The target was a DUF1330 domain-containing protein from Gammaproteobacteria, and the sequence used may represent a single domain of it: MDVLNQLYPSDSQMDRLKNSPNSGEIHLLNLFKFREQAEYADGRESTLTGREAYDLYGQPMANILKKYGAEVVFYSEITGLILGQVDDLWDSFVIVKYPSRKALLEMTSSEEFKALSIHREAGLAGQLNIETKAP

Its site combined loops and helices, and was approached with variants of a 67-residue minibinder that began as: SAEEAEREALFAEADVLLARIKGLGSAYFDQFSFYKDTLRKEGAPPKELRRIVKYLRRKADEFQRRQ

In silico complex, binder last:
């Protein structure tokens, strides 16, 4: 199984969200791979690690999530595999609950989200973002 | 002025690079356009614009390798 961590959705992934925005409540599993050192798109010099730069995005995101009815429900560091194999294990994960795909789309389209994304991009080598529904 | 002319040239180069990046998807294009527009509004000097142009060129090259 090939795994490709990315920073942004493809057009087909985005179309899936836009074509069915009234999904009901969803839980998004985010699997993160951090850069060793922060790398900023605006070329700024930084002594931050990738995780430290990501935290500059993640800390303010709690307030933004609340504005869209969303919340972090669980996060943890990934320390190893009990079972299974993957070529490169992720560093950490977070589960974020959204009331719908529409809420996710509105949040990610906002200027306040886009302004923080420079820190997210500086910190992440890439991620998976996996949509789930609670039973 | 010479600085204004250099700024305009760097923004034009950024626009060319963004057109290449558009193949990565509209989300990449929208976000990087936002970064460029922010630098224009803030009056970013040519030194900072050269940095984002270098970053955009690297991203555009990565797109070609992945496609």
């Amino acid at each position: 199984m090939d795994v490709l961590n990315q920073l942004y959705p493809s057009d087909s992934q985005m179309d899936r969200l836009k074509n069915s925005p009234n999904s009901g409540e969803i839980h998004l599993l985010n699997l993160f791979k951090f850069r060793e050192q922060a790398e900023y798109a605006d070329g700024r010099e930084s002594t931050l690690t990738g995780r430290e730069a990501y935290d500059l995005y993640g800390q303010p995101m709690a307030n933004i999530l609340k504005k869209y009815g969303a919340e972090v429900v669980f996060y943890s560091e990934i320390t190893g595999l009990i079972l299974g194999q993957v070529d490169d294990l992720w560093d950490s994960f977070v589960i974020v609950k959204y009331p719908s795909r529409k809420a996710l789309l509105e949040m990610t389209s906002s200027e306040e989200f886009k302004a923080l994304s420079i820190h997210r991009e500086a910190g992440l080598a890439g991620q998976l973002n996996i949509e789930t529904k609670a039973p | 002025s010479a600085e204004e002319a250099e700024r305009e040239a760097l923004f034009a180069e950024a626009d060319v690079l963004l057109a290449r990046i558009k193949g990565l998807g509209s989300a990449y294009f929208d976000q990087f356009s936002f970064y460029k527009d922010t630098l224009r509004k803030e009056g970013a000097p040519p030194k900072e614009l050269r940095r984002i142009v270098k970053y955009l060129r690297r991203k555009a090259d990565e797109f070609q390798r992945r496609q």

The site had three parts: an N-terminal stretch around Y8, P9 and D11, an acidic loop spanning R35 to E45, and a helical segment from E111 to E121. All structures and binding outcomes described here were computed, not measured.

In the starting design, binder helix 2 lay across the N-terminal stretch and the helical segment, while helix 3 presented R51, Y55 and R58 to the acidic loop. Each mutant of the binder was made from the best design so far and compared with it.

The first mutant, Y28→Q with Q31→V, ranked about the same as the start and was not kept. Both new side chains still rested against target Y8. Binder position 31 lost its contact with target K114, including a hydrogen bond to the backbone, which suggested that this link was dispensable here.

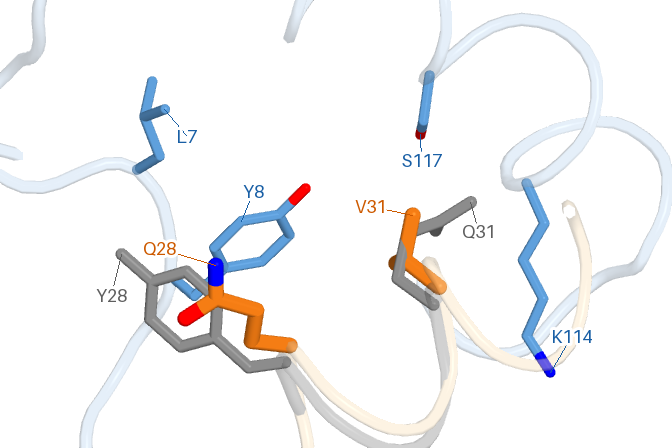
Y28→Q and Q31→V near target Y8 and K114, with old side chains gray, new ones orange and target residues blue. The close-ups each come from a single predicted structure, whose polar contacts are dashed; the text follows the consensus of the predictions, so the two can differ.

F32→W with E48→Q gave a large predicted gain and became the best design so far. The tryptophan exchanged target Y8 and E121 for A41. Binder E48 had only grazed target D42, whereas Q48 hydrogen-bonded to its backbone and lay against G43. Binder R51 also gained bonds to target G43 and E45. Removing a negative charge beside an acidic loop plausibly helped, although neither mutation was tested alone.

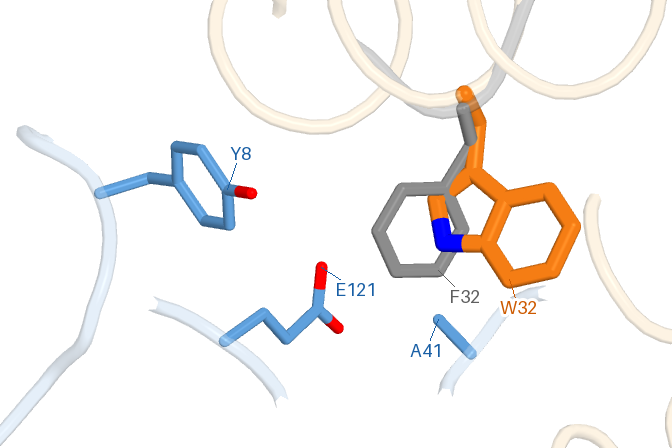
F32→W beside target Y8, A41 and E121.

With Q48→T and R51→K, computed binding went down sharply. The lysine preserved the salt bridge to target E45, but the hydrogen bonds to the backbone of D42 and G43 disappeared. Positive charge alone was apparently not enough to hold this loop.

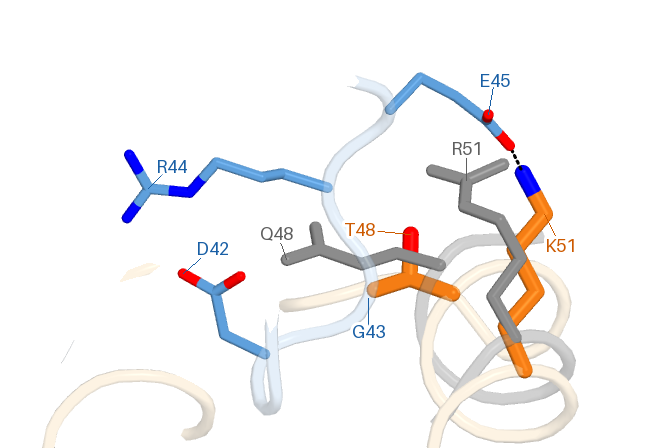
Q48→T and R51→K beside target D42 to E45.

The combination of S26→Y, A27→L and F34→K was a poorer predicted binder. The binder shifted, losing the serine's side-chain hydrogen bond to target D11 and the phenylalanine's packing against target E111, K114 and A115. New hydrogen bonds, including those from binder K34 to target K114 and S117, seemingly did not compensate.

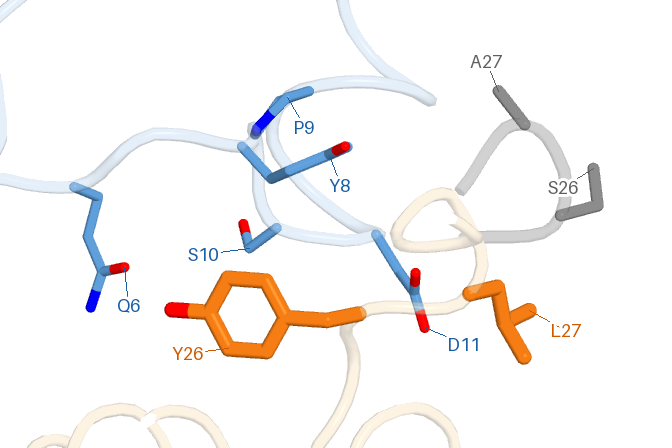
S26→Y and A27→L near target Y8 to D11, with the old binder superimposed on the new pose.

A27→S with Q48→S produced a large predicted loss. Binder A27 had touched target P9, and Q48 had held the backbone of target D42. The mutant could not be placed reliably on the target, so its contacts offered no explanation.

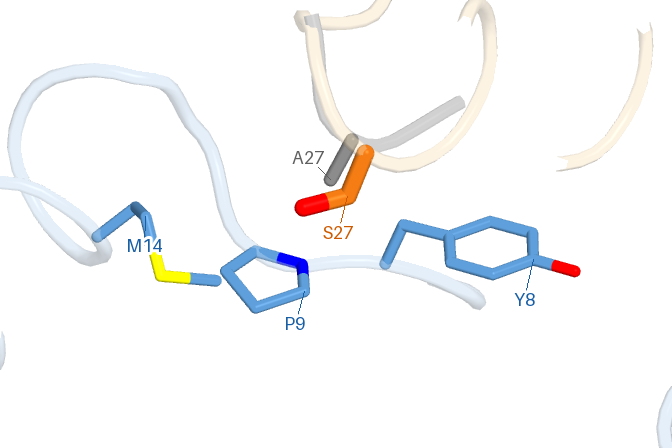
A27→S near target Y8, P9 and M14.

G25→N made the modelled interaction much stronger and was carried forward. The glycine, in the loop before binder helix 2, had scarcely reached target D11, while the asparagine hydrogen-bonded to the backbone of target P9. Binder Y28 also gained packing and a hydrogen bond with target E121. The added amide may have anchored the start of the helix.

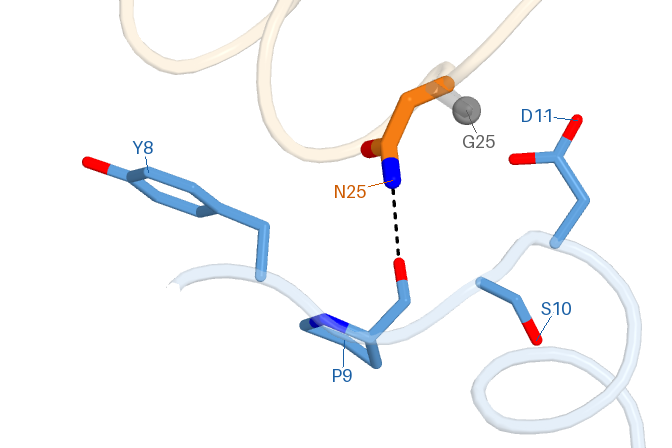
G25→N beside target Y8, P9, S10 and D11.

The single mutant R51→E ranked far worse. The glutamate still touched the acidic loop but could not donate arginine's hydrogen bond to the backbone of target G43, and its charge was probably repelled by D42 and E45. Binder Y35 also lost its hydrogen bonds to target S117, I118 and E121.

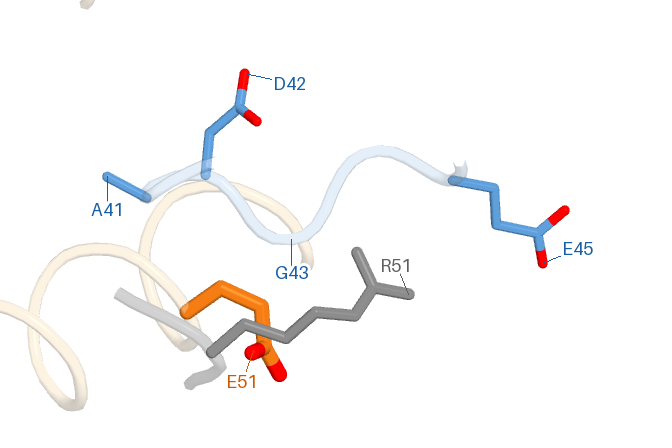
R51→E beside target A41, D42, G43 and E45.

Computed binding went up with Y28→A, W32→Y and R66→Q, and all three were retained. Binder A28 kept contact with target Y8 but released E121. Y32 now supplied a hydrogen bond to that glutamate, while its ring lay against target Y8 and A41. Near the binder's C-terminus, Q66 stayed against target L4 and added a hydrogen bond to Q6. Tyrosine 32 thus linked all three parts of the site, a plausible benefit that was not isolated.

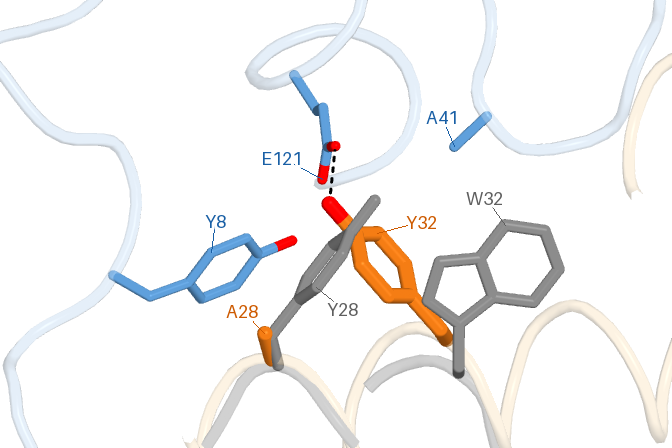
Y28→A and W32→Y beside target Y8, A41 and E121.

Together, R51→T, Y55→F and Q66→Y brought a predicted loss. Threonine lacked the arginine's bonds to target G43 and E45. Phenylalanine remained against target A41 and E121 but, having no hydroxyl, lost the hydrogen bonds to R35 and E121. Binder Y66 touched target Q6 without bonding to it. Any of these polar losses could have contributed.

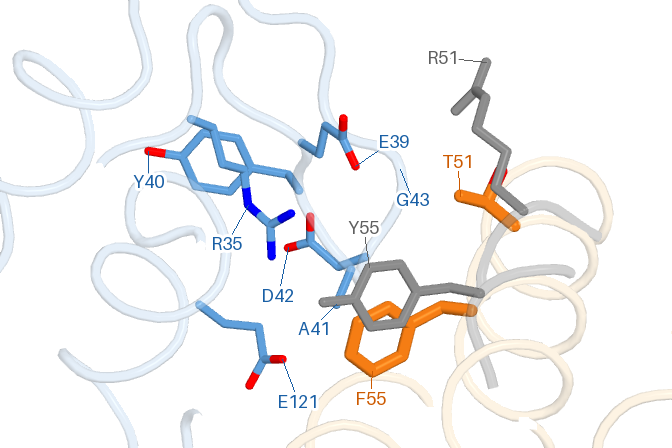
R51→T and Y55→F among target R35, E39, A41, G43 and E121.

Y35→L left computed binding essentially unchanged and was not adopted. The tyrosine had packed against target A41 and I118 and hydrogen-bonded to the backbone of K114 and I118, whereas leucine simply contacted A41 and D42. Hydrophobic bulk near target A41 therefore seemed sufficient at this position.

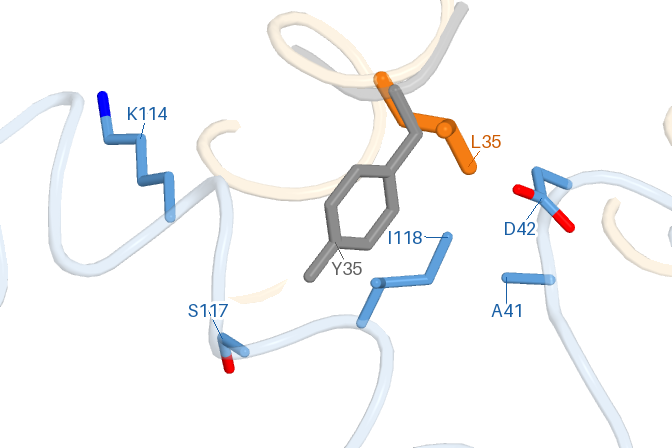
Y35→L among target A41, D42, K114 and I118.

The modelled interaction became much weaker with R51→E, Y55→L and Q66→M. Binder position 51 again lost its bond to target G43, along with the E45 salt bridge. L55 retained only target A41, and M66 made no hydrogen bond to target Q6. Binder Q48 also let go of the target's D42 backbone. The result agreed with that of R51→E alone, leaving the cost of the other mutations uncertain.

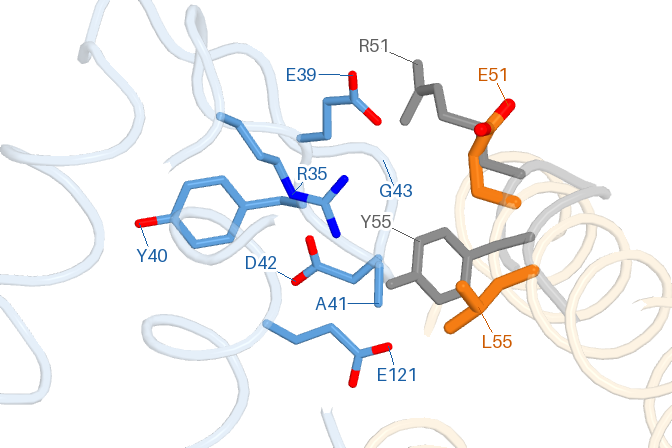
R51→E and Y55→L among target R35, E39, A41, G43 and E121.

A mutant carrying Q48→Y and R51→Q ranked worse. Both side chains touched target G43, but neither hydrogen-bonded to the loop backbone, and position 51 no longer paired with target E45. Covering the loop appeared to be a poor substitute for bonding to it.

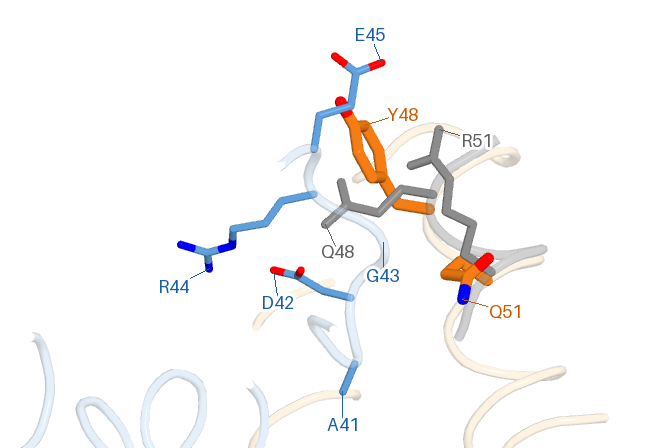
Q48→Y and R51→Q beside target A41 to E45.

Y32→R, Y35→D and R58→S yielded a far poorer predicted binder. R32 only brushed target E121, while D35 and S58 made no lasting contact with the target. The packing of both tyrosines was gone, as was the salt bridge from binder R58 to target E39.

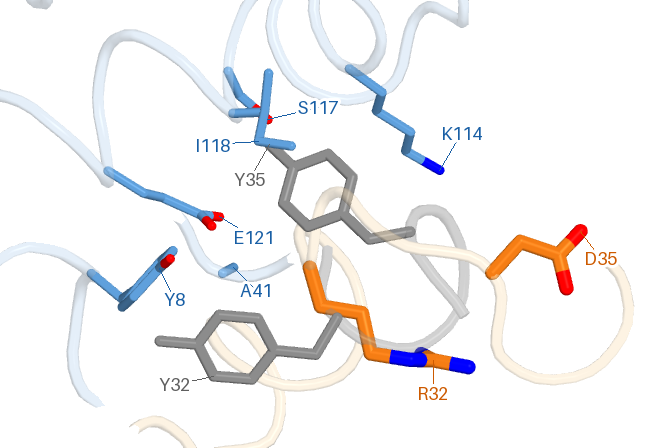
Y32→R and Y35→D among target Y8, A41, I118 and E121.

Y32→R and R58→S, with Y35 left intact, gave a predicted loss of more moderate size. R32 now formed a salt bridge with target E121 and a hydrogen bond with Y8, but binder Y55 lost its hold on that glutamate, and S58 again failed to reach target E39. Comparison with the preceding mutant implicated Y35→D in the extra loss, probably because it replaced hydrophobic bulk with a small acid near an acidic surface.

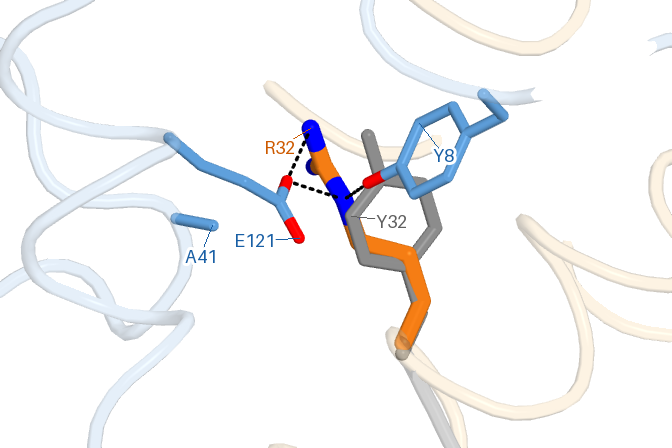
Y32→R beside target Y8, A41 and E121.

A28→G made no appreciable difference to the ranking, and alanine was kept. Glycine nearly lost contact with target Y8, while binder F63 came to rest against that ring. Either the methyl group contributed little or the new contact offset its removal.

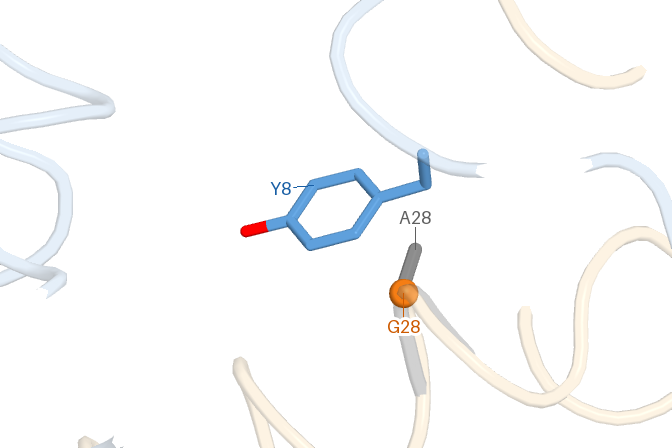
A28→G beside target Y8.

After K47→R and Q48→Y, computed binding fell steeply. R47 did not maintain the lysine's salt bridge to target E45, and Y48 lay against target G43 and R44 without bonding to the D42 backbone. The missing hydrogen bond was a likely contributor, but the contacts did not explain why this pair fared worse than Q48→Y with R51→Q.

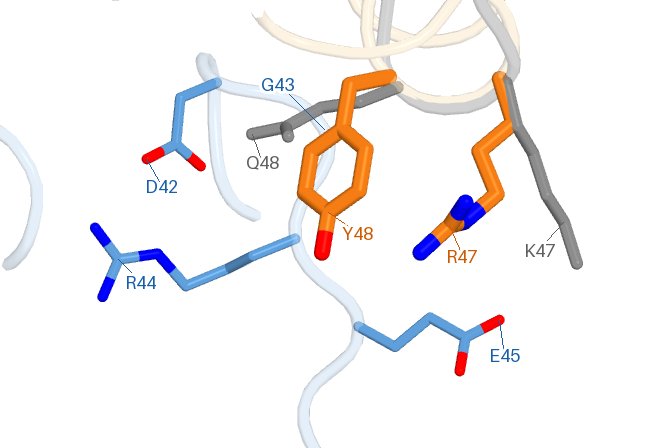
K47→R and Q48→Y beside target D42 to E45.

S26→N with K47→A ranked level with the best design so far and was not carried forward. Asparagine preserved the hydrogen bonding to target D11 and added some packing there. Binder positions 47 and 51 both lost their salt bridges to target E45, suggesting that these charge pairs mattered little, unless the asparagine compensated for them.

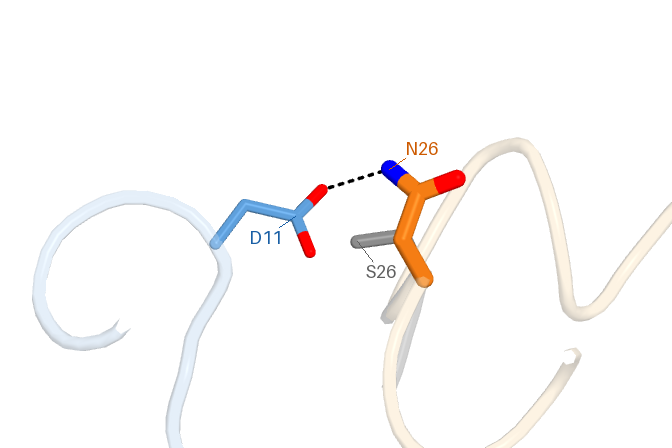
S26→N beside target D11.

A28→Y, Q48→T and R51→H led to a large predicted loss. Tyrosine touched target Y8, as alanine had. T48 hardly reached target D42, and H51 lay against the loop without bonding to G43 or E45. Since earlier designs had accommodated Y28, the lost backbone hydrogen bonds were the likelier cause, although binder Y32 and Y35 also lost packing against target Y8 and A41, respectively.

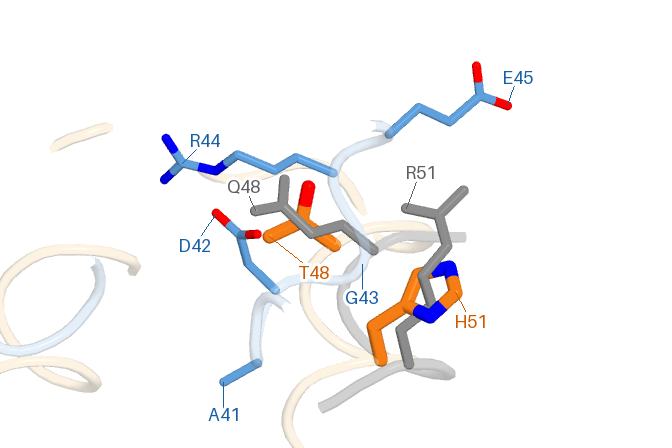
Q48→T and R51→H beside target A41 to E45.

The best design overall was the eighth mutant, which differed from the start by G25→N, Y28→A, F32→Y, E48→Q and R66→Q. It ranked far better than the start, and its interface was predicted with confidence. Its sequence was: SAEEAEREALFAEADVLLARIKGLNSAAFDQYSFYKDTLRKEGAPPKQLRRIVKYLRRKADEFQRQQ

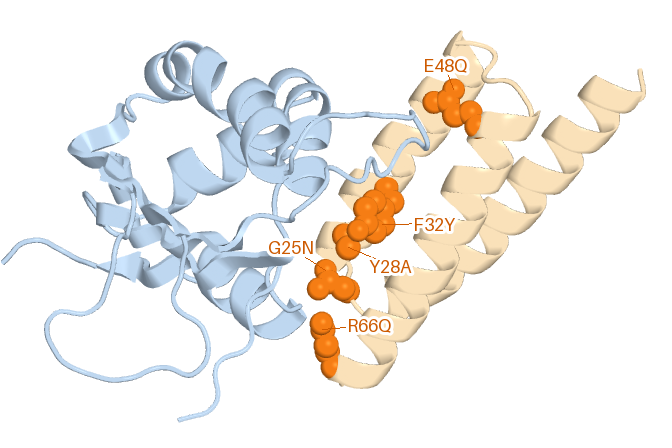
The final complex, with the target pale blue, the binder pale orange and side chains that differ from the start as orange spheres.

Taken together, the predictions favored long hydrogen-bond donors facing the target's acidic loop: glutamine at binder position 48 for the D42 backbone, and arginine at 51 for the G43 backbone. Every mutant that replaced either ranked worse, although only R51 was replaced on its own. Salt bridges to target E45 seemed less important. At the target's N-terminal stretch, the predictions favored asparagine at binder position 25 for the P9 backbone, and a compact polar residue, serine or asparagine, at 26 for D11.

Between these anchors, the preferred design had tyrosines at binder positions 32 and 55, each packing against target A41 and hydrogen-bonding to E121. It also kept binder F34 against the helical segment, R58 paired with target E39 and Q66 bonded to target Q6, although the evidence for all five positions came from combined mutations. Binder position 35 appeared to need hydrophobic bulk, supplied equally well by tyrosine or leucine, whereas 28 and 31 tolerated smaller residues. The predictions disfavored acidic side chains at binder positions 35 and 51, and probably 48, as well as replacements that touched the acidic loop without hydrogen-bonding to its backbone.